Designing a minibinder for a Ustilago protein

The target is an NAD(P)-binding domain-containing protein from an unclassified Ustilago.

Target sequence: MSSTPLSIFVIRGHGKVALHFTRQAAARGHKIFSMIRQPEHASDLPSGPTSDSVQPVIASLEQSSVSDIASLFTKYSPNIILFSAGAGGKGGPERTKTVDEHGAIKVFDVFKLLS

Starting binder: MAKKKKKRPLFLLILPEDDDDDFDVSSADEIFEKAMKFVADFMKRNPDDPDNKVFIIAKDGEYEVRRVDDDD

Co-folded model of the target and the binder:
């Protein structure tokens, strides 16, 4: 069944789960804004049906303020913000969980600020 | 126009990243399809919902759906 095209903003777009979702979403005709920390990681992003299907957004969740991230969400006006918490950094499950909890809290705080 | 209509729903989809050694593509596909269907259905049911920000948290093979509650 064809899905309605949606706009998806992917936090930590270079993560394994994020890349997989981006590939599937692009293949289905969705628009993806993939937030990555380093410009050189853009070449790892999947391609979609057009050159505009997947667009990198260079930003760092760590270095951006809550207001900065909120402005990005407002600018791109996504239907879905995707955040895969976990394994983006190396470490055991407990350490990975703790790091991603800080990132997830920031994303949650931004999400609450959006009106 | 300076004034805009009611904001469309905004979804925050949080997925656990637990596939260091065993990335399950079939499970990830199922999670993706269910989340996208839920979003589409929610948007049809709640076009004028003033509290139109929704969490979808996938854990242990299930979806927990919460609306964002603002302070009173």
């Amino acid at each position: 069944m064809s899905s309605t095209p949606l706009s998806i903003f992917v936090i930590r777009g270079h993560g394994k789960v994020a890349l997989h979702f981006t590939r599937q979403a692009a293949a289905r005709g969705h628009k993806i804004f993939s937030m990555i920390r380093q410009p050189e990681h853009a070449s790892d992003l999947p391609s979609g049906p057009t050159s505009d299907s997947v667009q990198p957004v260079i930003a760092s969740l760590e270095q951006s303020s809550v207001s900065d991230i909120a402005s990005l969400f407002t600018k791109y006006s996504p239907n879905i913000i995707l955040f895969s918490a976990g394994a983006g950094g190396k470490g055991g499950p407990e350490r990975t969980k703790t790091v991603d909890e800080h990132g997830a809290i920031k994303v949650f705080d931004v999400f609450k600020l959006l009106s | 126009m300076a004034k805009k209509k009611k904001k469309r729903p905004l979804f925050l989809l949080i997925l656990p990243e637990d596939d260091d050694d065993d990335f399950d593509v079939s499970s990830a596909d199922e999670i993706f399809e269910k989340a996208m269907k839920f979003v589409a259905d929610f948007m049809k049911r709640n076009p004028d919902d003033p509290d139109n920000k929704v969490f979808i948290i996938a854990k242990d093979g299930e979806y927990e759906v919460r609306r964002v509650d603002d302070d009173d």

All structures and binding effects described here are computed, not measured.

1. What happens when the binder takes E17A and A28L? By the model, it is more likely to bind. Ala17 gives up the glutamate's packing and backbone hydrogen bond, but Leu28 reaches from the helix to the target's Phe21. That new hydrophobic contact may outweigh the loss. Both mutations enter the working design.

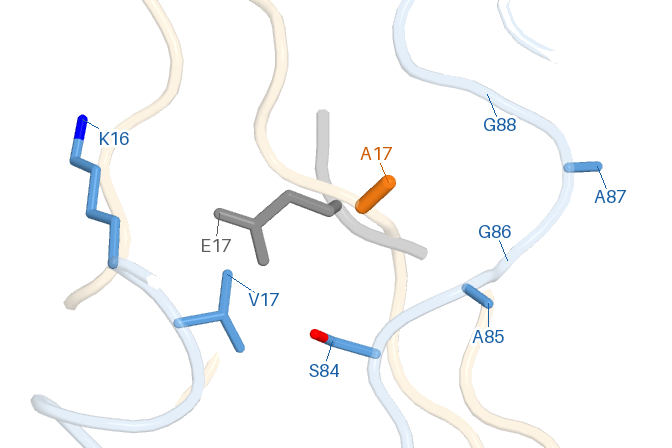
E17A near target Ser84, Ala85 and Gly86, with the old side chain gray, the new one orange and target residues blue. Throughout, dashed lines are the polar contacts of just the one model drawn; some don't hold up in repeat predictions, and the text doesn't count them.

2. How do L13Q and L15K fare on the binder's first strand? The model finds this mutant far less likely to bind and cannot place it reliably. Both leucines pair through their backbones with the target's strand, and Leu15 also lies against target Val17, Phe21 and Leu82. Polar replacements probably suit this greasy setting poorly.

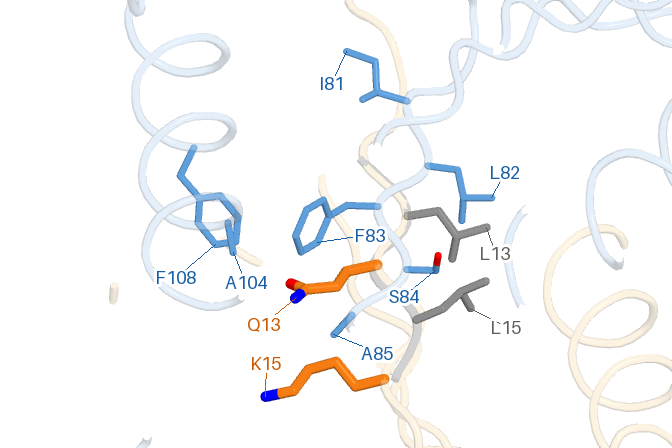
L13Q and L15K beside target Ile81, Leu82, Phe83 and Ala85.

3. What about L13D with K53R? Binding becomes much less likely, by the model, again without a dependable pose. Binder Lys53 normally hydrogen-bonds to the backbone of target Phe111, Lys112 and Leu114. Arginine keeps its charge, so suspicion falls more on aspartate, a poor strand former, at position 13.

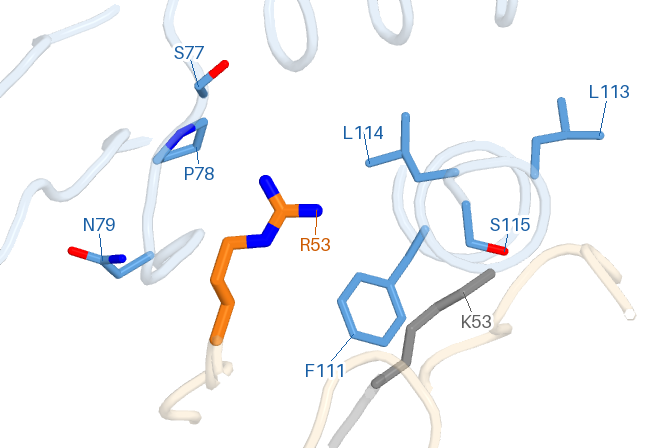
K53R, overlaid on the earlier pose, near target Phe111 and Leu114.

4. Where do K7F, P9V and L10V lead? To a mutant the model rates less likely to bind. Phe7 finds target Phe73, Pro78 and Leu114, but Val10 keeps only Phe111 of the leucine's partners. The pose shifts, and binder Phe11 loses its backbone bond to target Asn79, suggesting looser strand pairing.

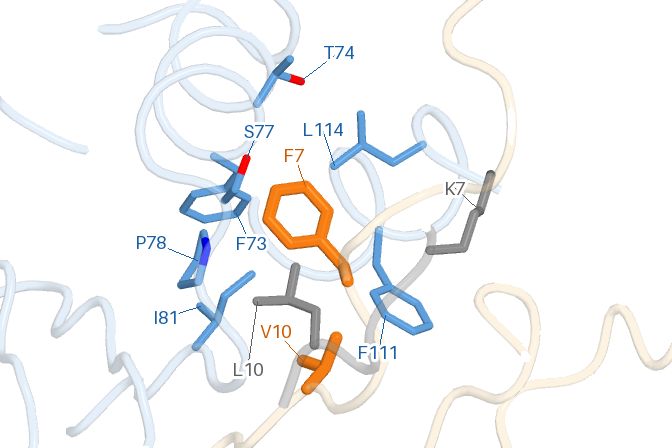
L10V and K7F near target Phe73, Pro78 and Phe111, with the old binder overlaid on the new pose.

5. Do L10I, E33T and F55H make a difference? The mutant is about as likely to bind, by the model. Ile10 retains target Phe111 and Leu114, Thr33 replaces a salt bridge to target Arg28 with a hydrogen bond, and His55 still meets target Phe108 and Phe111. Similar contacts plausibly explain the tie, and the working design stays unchanged.

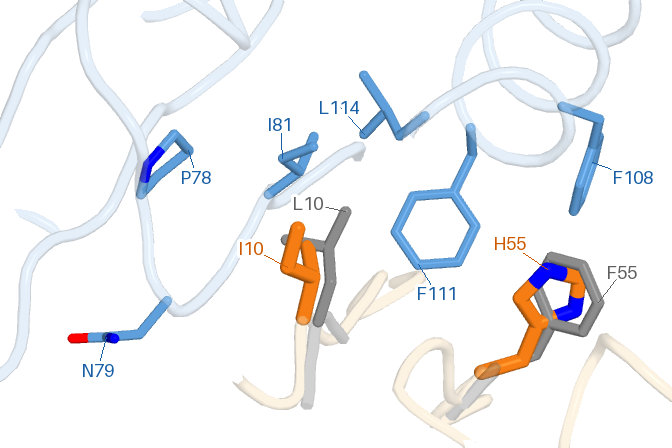
L10I and F55H near target Phe108, Phe111 and Leu114.

6. What follows from K7S, F32R and M43R? The model makes binding far less likely and offers no trustworthy pose. In the working design, Phe32 rests on the target's Phe21, and Met43 on its Leu6 and Asn79. Putting charges on this largely nonpolar helix face is a probable cause.

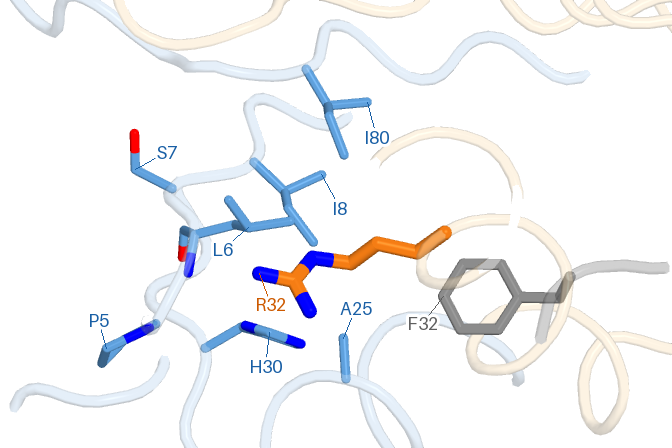
F32R, overlaid on the earlier pose, near target Ile8, Ala25 and His30.

7. Now take P9A, L12Q and V25Y: which way does the prediction move? Toward a binder less likely to bind. Leu12 fills a hydrophobic patch of target Ile81, Val107, Phe108 and Phe111, whereas glutamine touches only Phe111. Tyr25 also loses target Lys16 and Val17. Thinner packing at either site could be responsible.

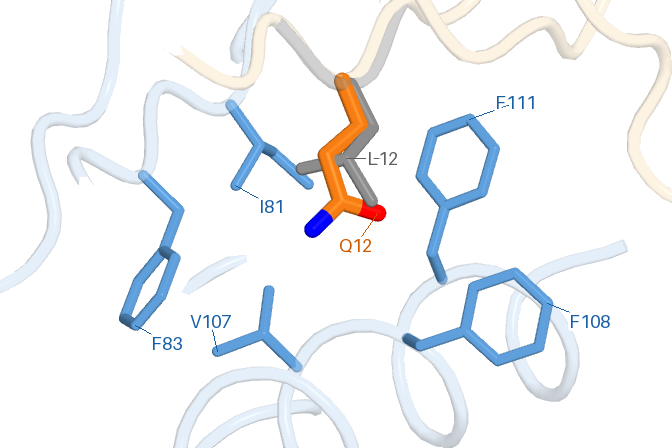
L12Q facing target Ile81, Val107, Phe108 and Phe111.

8. How does the binder respond to R8Y, F32Y and M36R? It is much less likely to bind, by the model, with no reliable pose. The mutations replace Arg8, which hydrogen-bonds to target Ser77, add a hydroxyl near target Phe21, and put a charge where Met36 meets target His30 and Ile80. Any of these might unseat the binder.

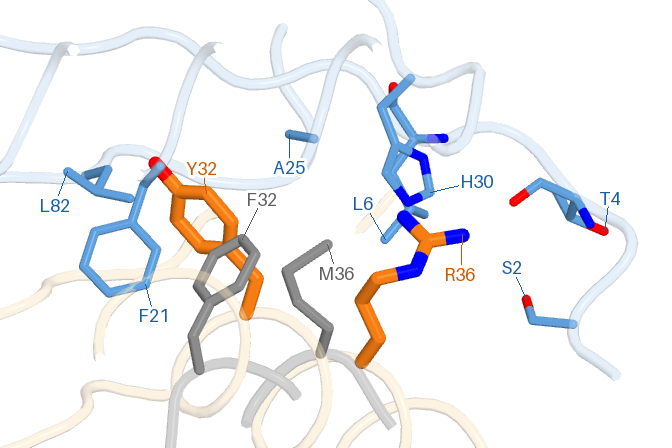
F32Y and M36R, overlaid on the earlier pose, near target Phe21, Ala25 and His30.

9. What if P9V and L10V come with K5R? This mutant is more likely to bind, by the model. The strand slides by one residue: Val10 takes over Phe11's backbone bonds to target Asn79 and Ile81, while Phe11 packs against target Ile81, Phe83 and Val107. Val9 reaches target Phe111, and Arg5 makes no lasting contact. The new register may explain the gain, though mutant 4 shows the valines do not guarantee it. All three mutations are kept.

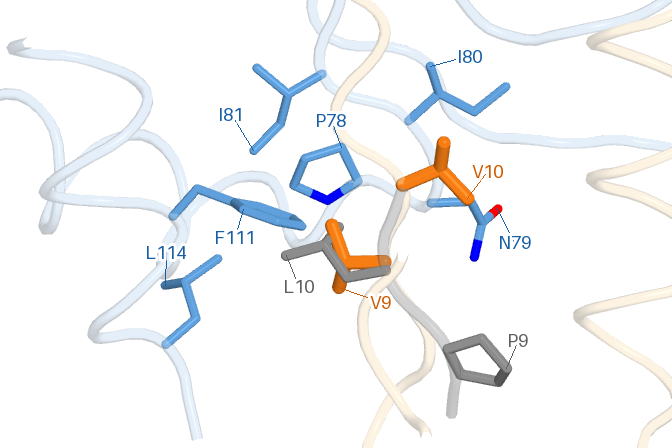
L10V and P9V beside target Asn79, Ile81 and Phe111.

10. What do D20E and S26A do? They leave the binder less likely to bind, by the model. Asp20 hydrogen-bonds to the backbone of target Gly88 and Gly89, but the longer glutamate finds no steady partner here, and neither does Ala26. Losing that loop anchor without a replacement probably hurts.

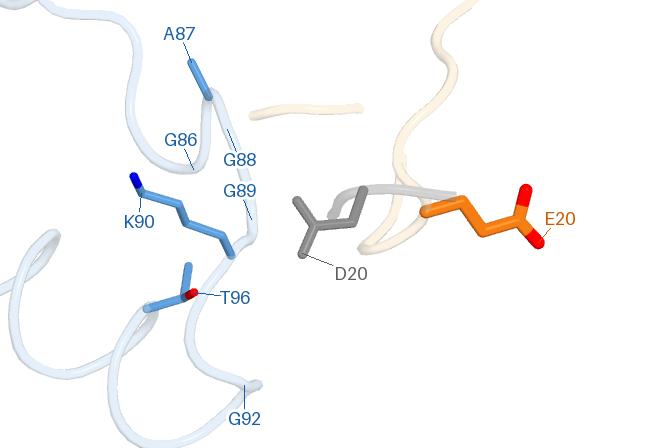
D20E near target Gly88 and Gly89.

11. And V10I with F32L? The model judges this mutant far less likely to bind. Ile10 keeps the backbone bonds to target Asn79 and Ile81, and Leu32 still touches target Phe21. The contacts do not explain so large a drop.

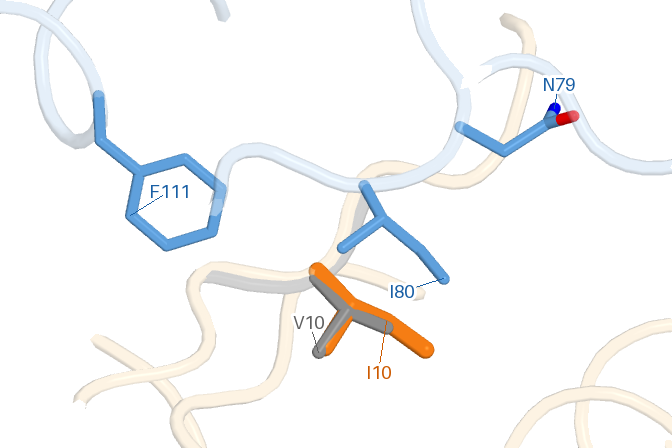
V10I beside target Asn79, Ile80 and Phe111.

12. What comes of V10M and F11R? Binding is far less likely, by the model, and no convincing pose emerges. Binder Phe11 now sits among target Ile81, Phe83, Val107, Phe108 and Phe111, where burying arginine should be costly. Methionine also favors strands less than valine does, so both may contribute.

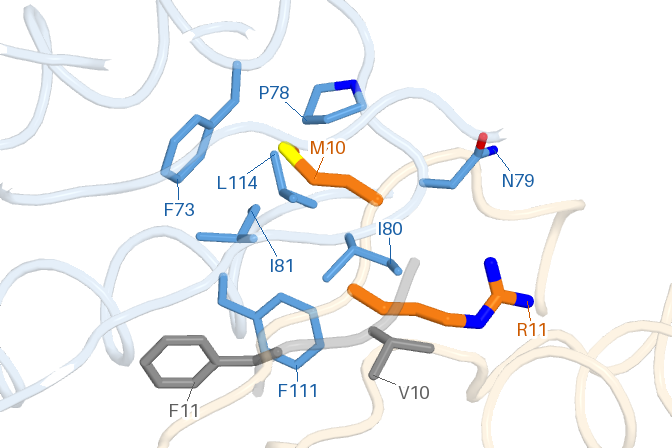
F11R and V10M, overlaid on the earlier pose, near target Asn79, Ile81 and Phe111.

13. Suppose D20E is paired with F23L: what then? The model finds the binder more likely to bind. Glu20 now forms a salt bridge with target Arg12 and hydrogen-bonds to the backbone of target Lys16 and Val17, while Leu23's backbone also bonds to Lys16. Compared with mutant 10, the loop appears to have found a new anchor. Both mutations join the working design.

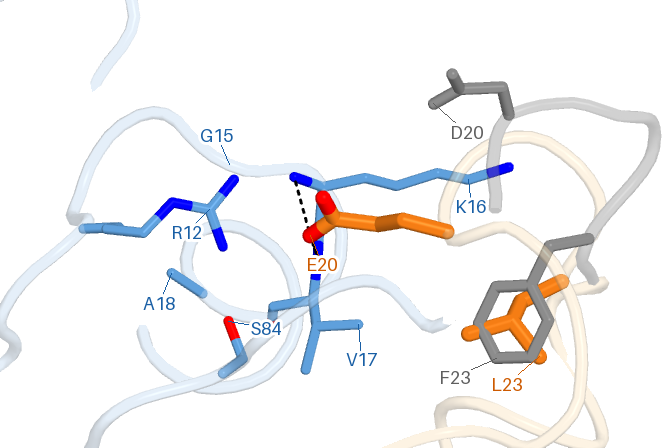
D20E and F23L near target Arg12, Lys16 and Val17, with the old binder overlaid on the new pose.

14. How do D29T and F55I compare? By the model, this mutant is less likely to bind. Thr29 keeps the aspartate's hydrogen bond to target His20 but loses Gln24, while Ile55 retains target Phe108 and Phe111. The pose also shifts, with binder Phe11 pairing to target Asn79 and Ile81 again. Slipping back toward the old register may be the cost.

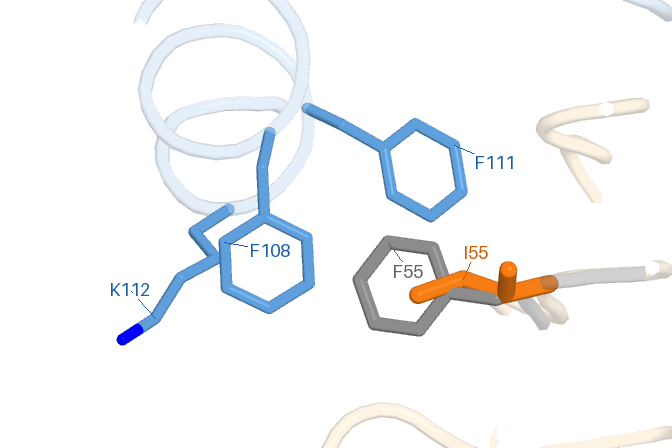
F55I beside target Phe108, Phe111 and Lys112.

15. What is the effect of F11N and V68A? The model rates binding much less likely. Asn11 retains only target Phe111 from the phenylalanine's hydrophobic patch, and Ala68 loses target Lys112. Together with mutant 12, this suggests that position 11 needs a large nonpolar side chain.

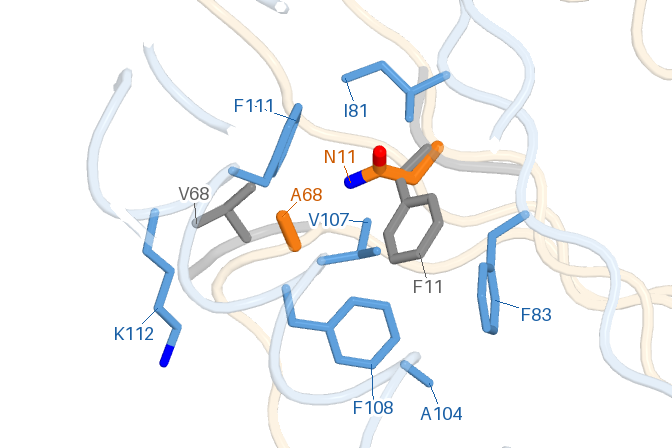
F11N and V68A near target Phe83, Val107, Phe111 and Lys112.

16. What happens with L15K and A35S? The mutant is more likely to bind, by the model. Ser35 settles against target Phe21, while Lys15 only grazes target Ala85 and Glu101. Since the strand slid, position 15 has left the greasy site it held when mutant 2 was made, which may be why lysine is tolerated. The gain itself has no clear explanation in the contacts. Both mutations carry forward.

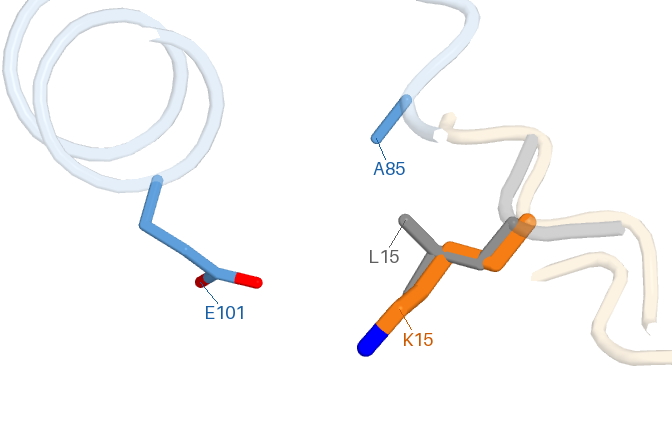
L15K near target Ala85 and Glu101.

17. Where do D19P and V68F leave the binder? Far less likely to bind, by the model. Phe68 keeps the valine's partners, target Phe111 and Lys112, and Pro19 meets target Thr96. However, binder Glu20 and Asp21 lose their hydrogen bonds to target Lys16, so the rigid proline may be distorting the loop.

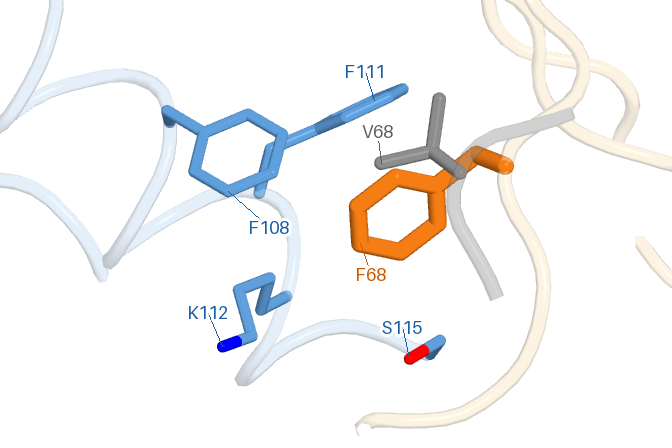
V68F beside target Phe108, Phe111 and Lys112.

The best design is mutant 16, which carries K5R, P9V, L10V, L15K, E17A, D20E, F23L, A28L and A35S. By the model, it is far more likely to bind than the starting binder, and its interface is predicted with confidence.

Final binder: MAKKRKKRVVFLLIKPADDEDDLDVSSLDEIFEKSMKFVADFMKRNPDDPDNKVFIIAKDGEYEVRRVDDDD

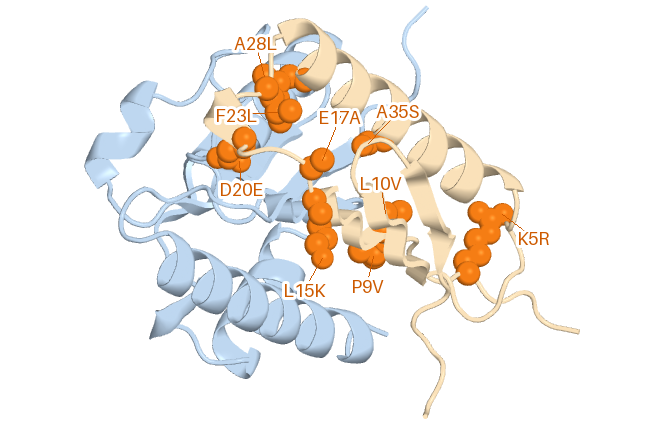
The final complex, with the target pale blue, the binder pale orange and side chains that differ from the start as orange spheres.

What does this target want? The predictions favor a binder strand whose Val10, Leu12 and Ile14 pair through their backbones with target Asn79, Ile81, Phe83 and Ala85. Its side chains should be hydrophobic on both faces: Phe11 in the patch around target Phe108 and Phe111, and Leu12 and Ile14 against target Phe21 and Leu82. The binder's helix adds nonpolar packing through Leu28, Phe32 and Met36, while Phe55 and Val68 cover target Phe108, Phe111 and Lys112.

Polar groups are favored around the rim. Binder Glu20 holds the backbone of target Lys16, Asp29 bonds to target His20 and Gln24, Glu33 pairs with target Arg28, and Lys53 meets the backbone around target Phe111. The predictions argue against charged or strongly polar side chains at binder positions 11 to 13, 32 and 36, against replacing Phe32 even conservatively, and against proline at 19. Each of these warnings comes from mutations made in combination, so individual blame remains an inference.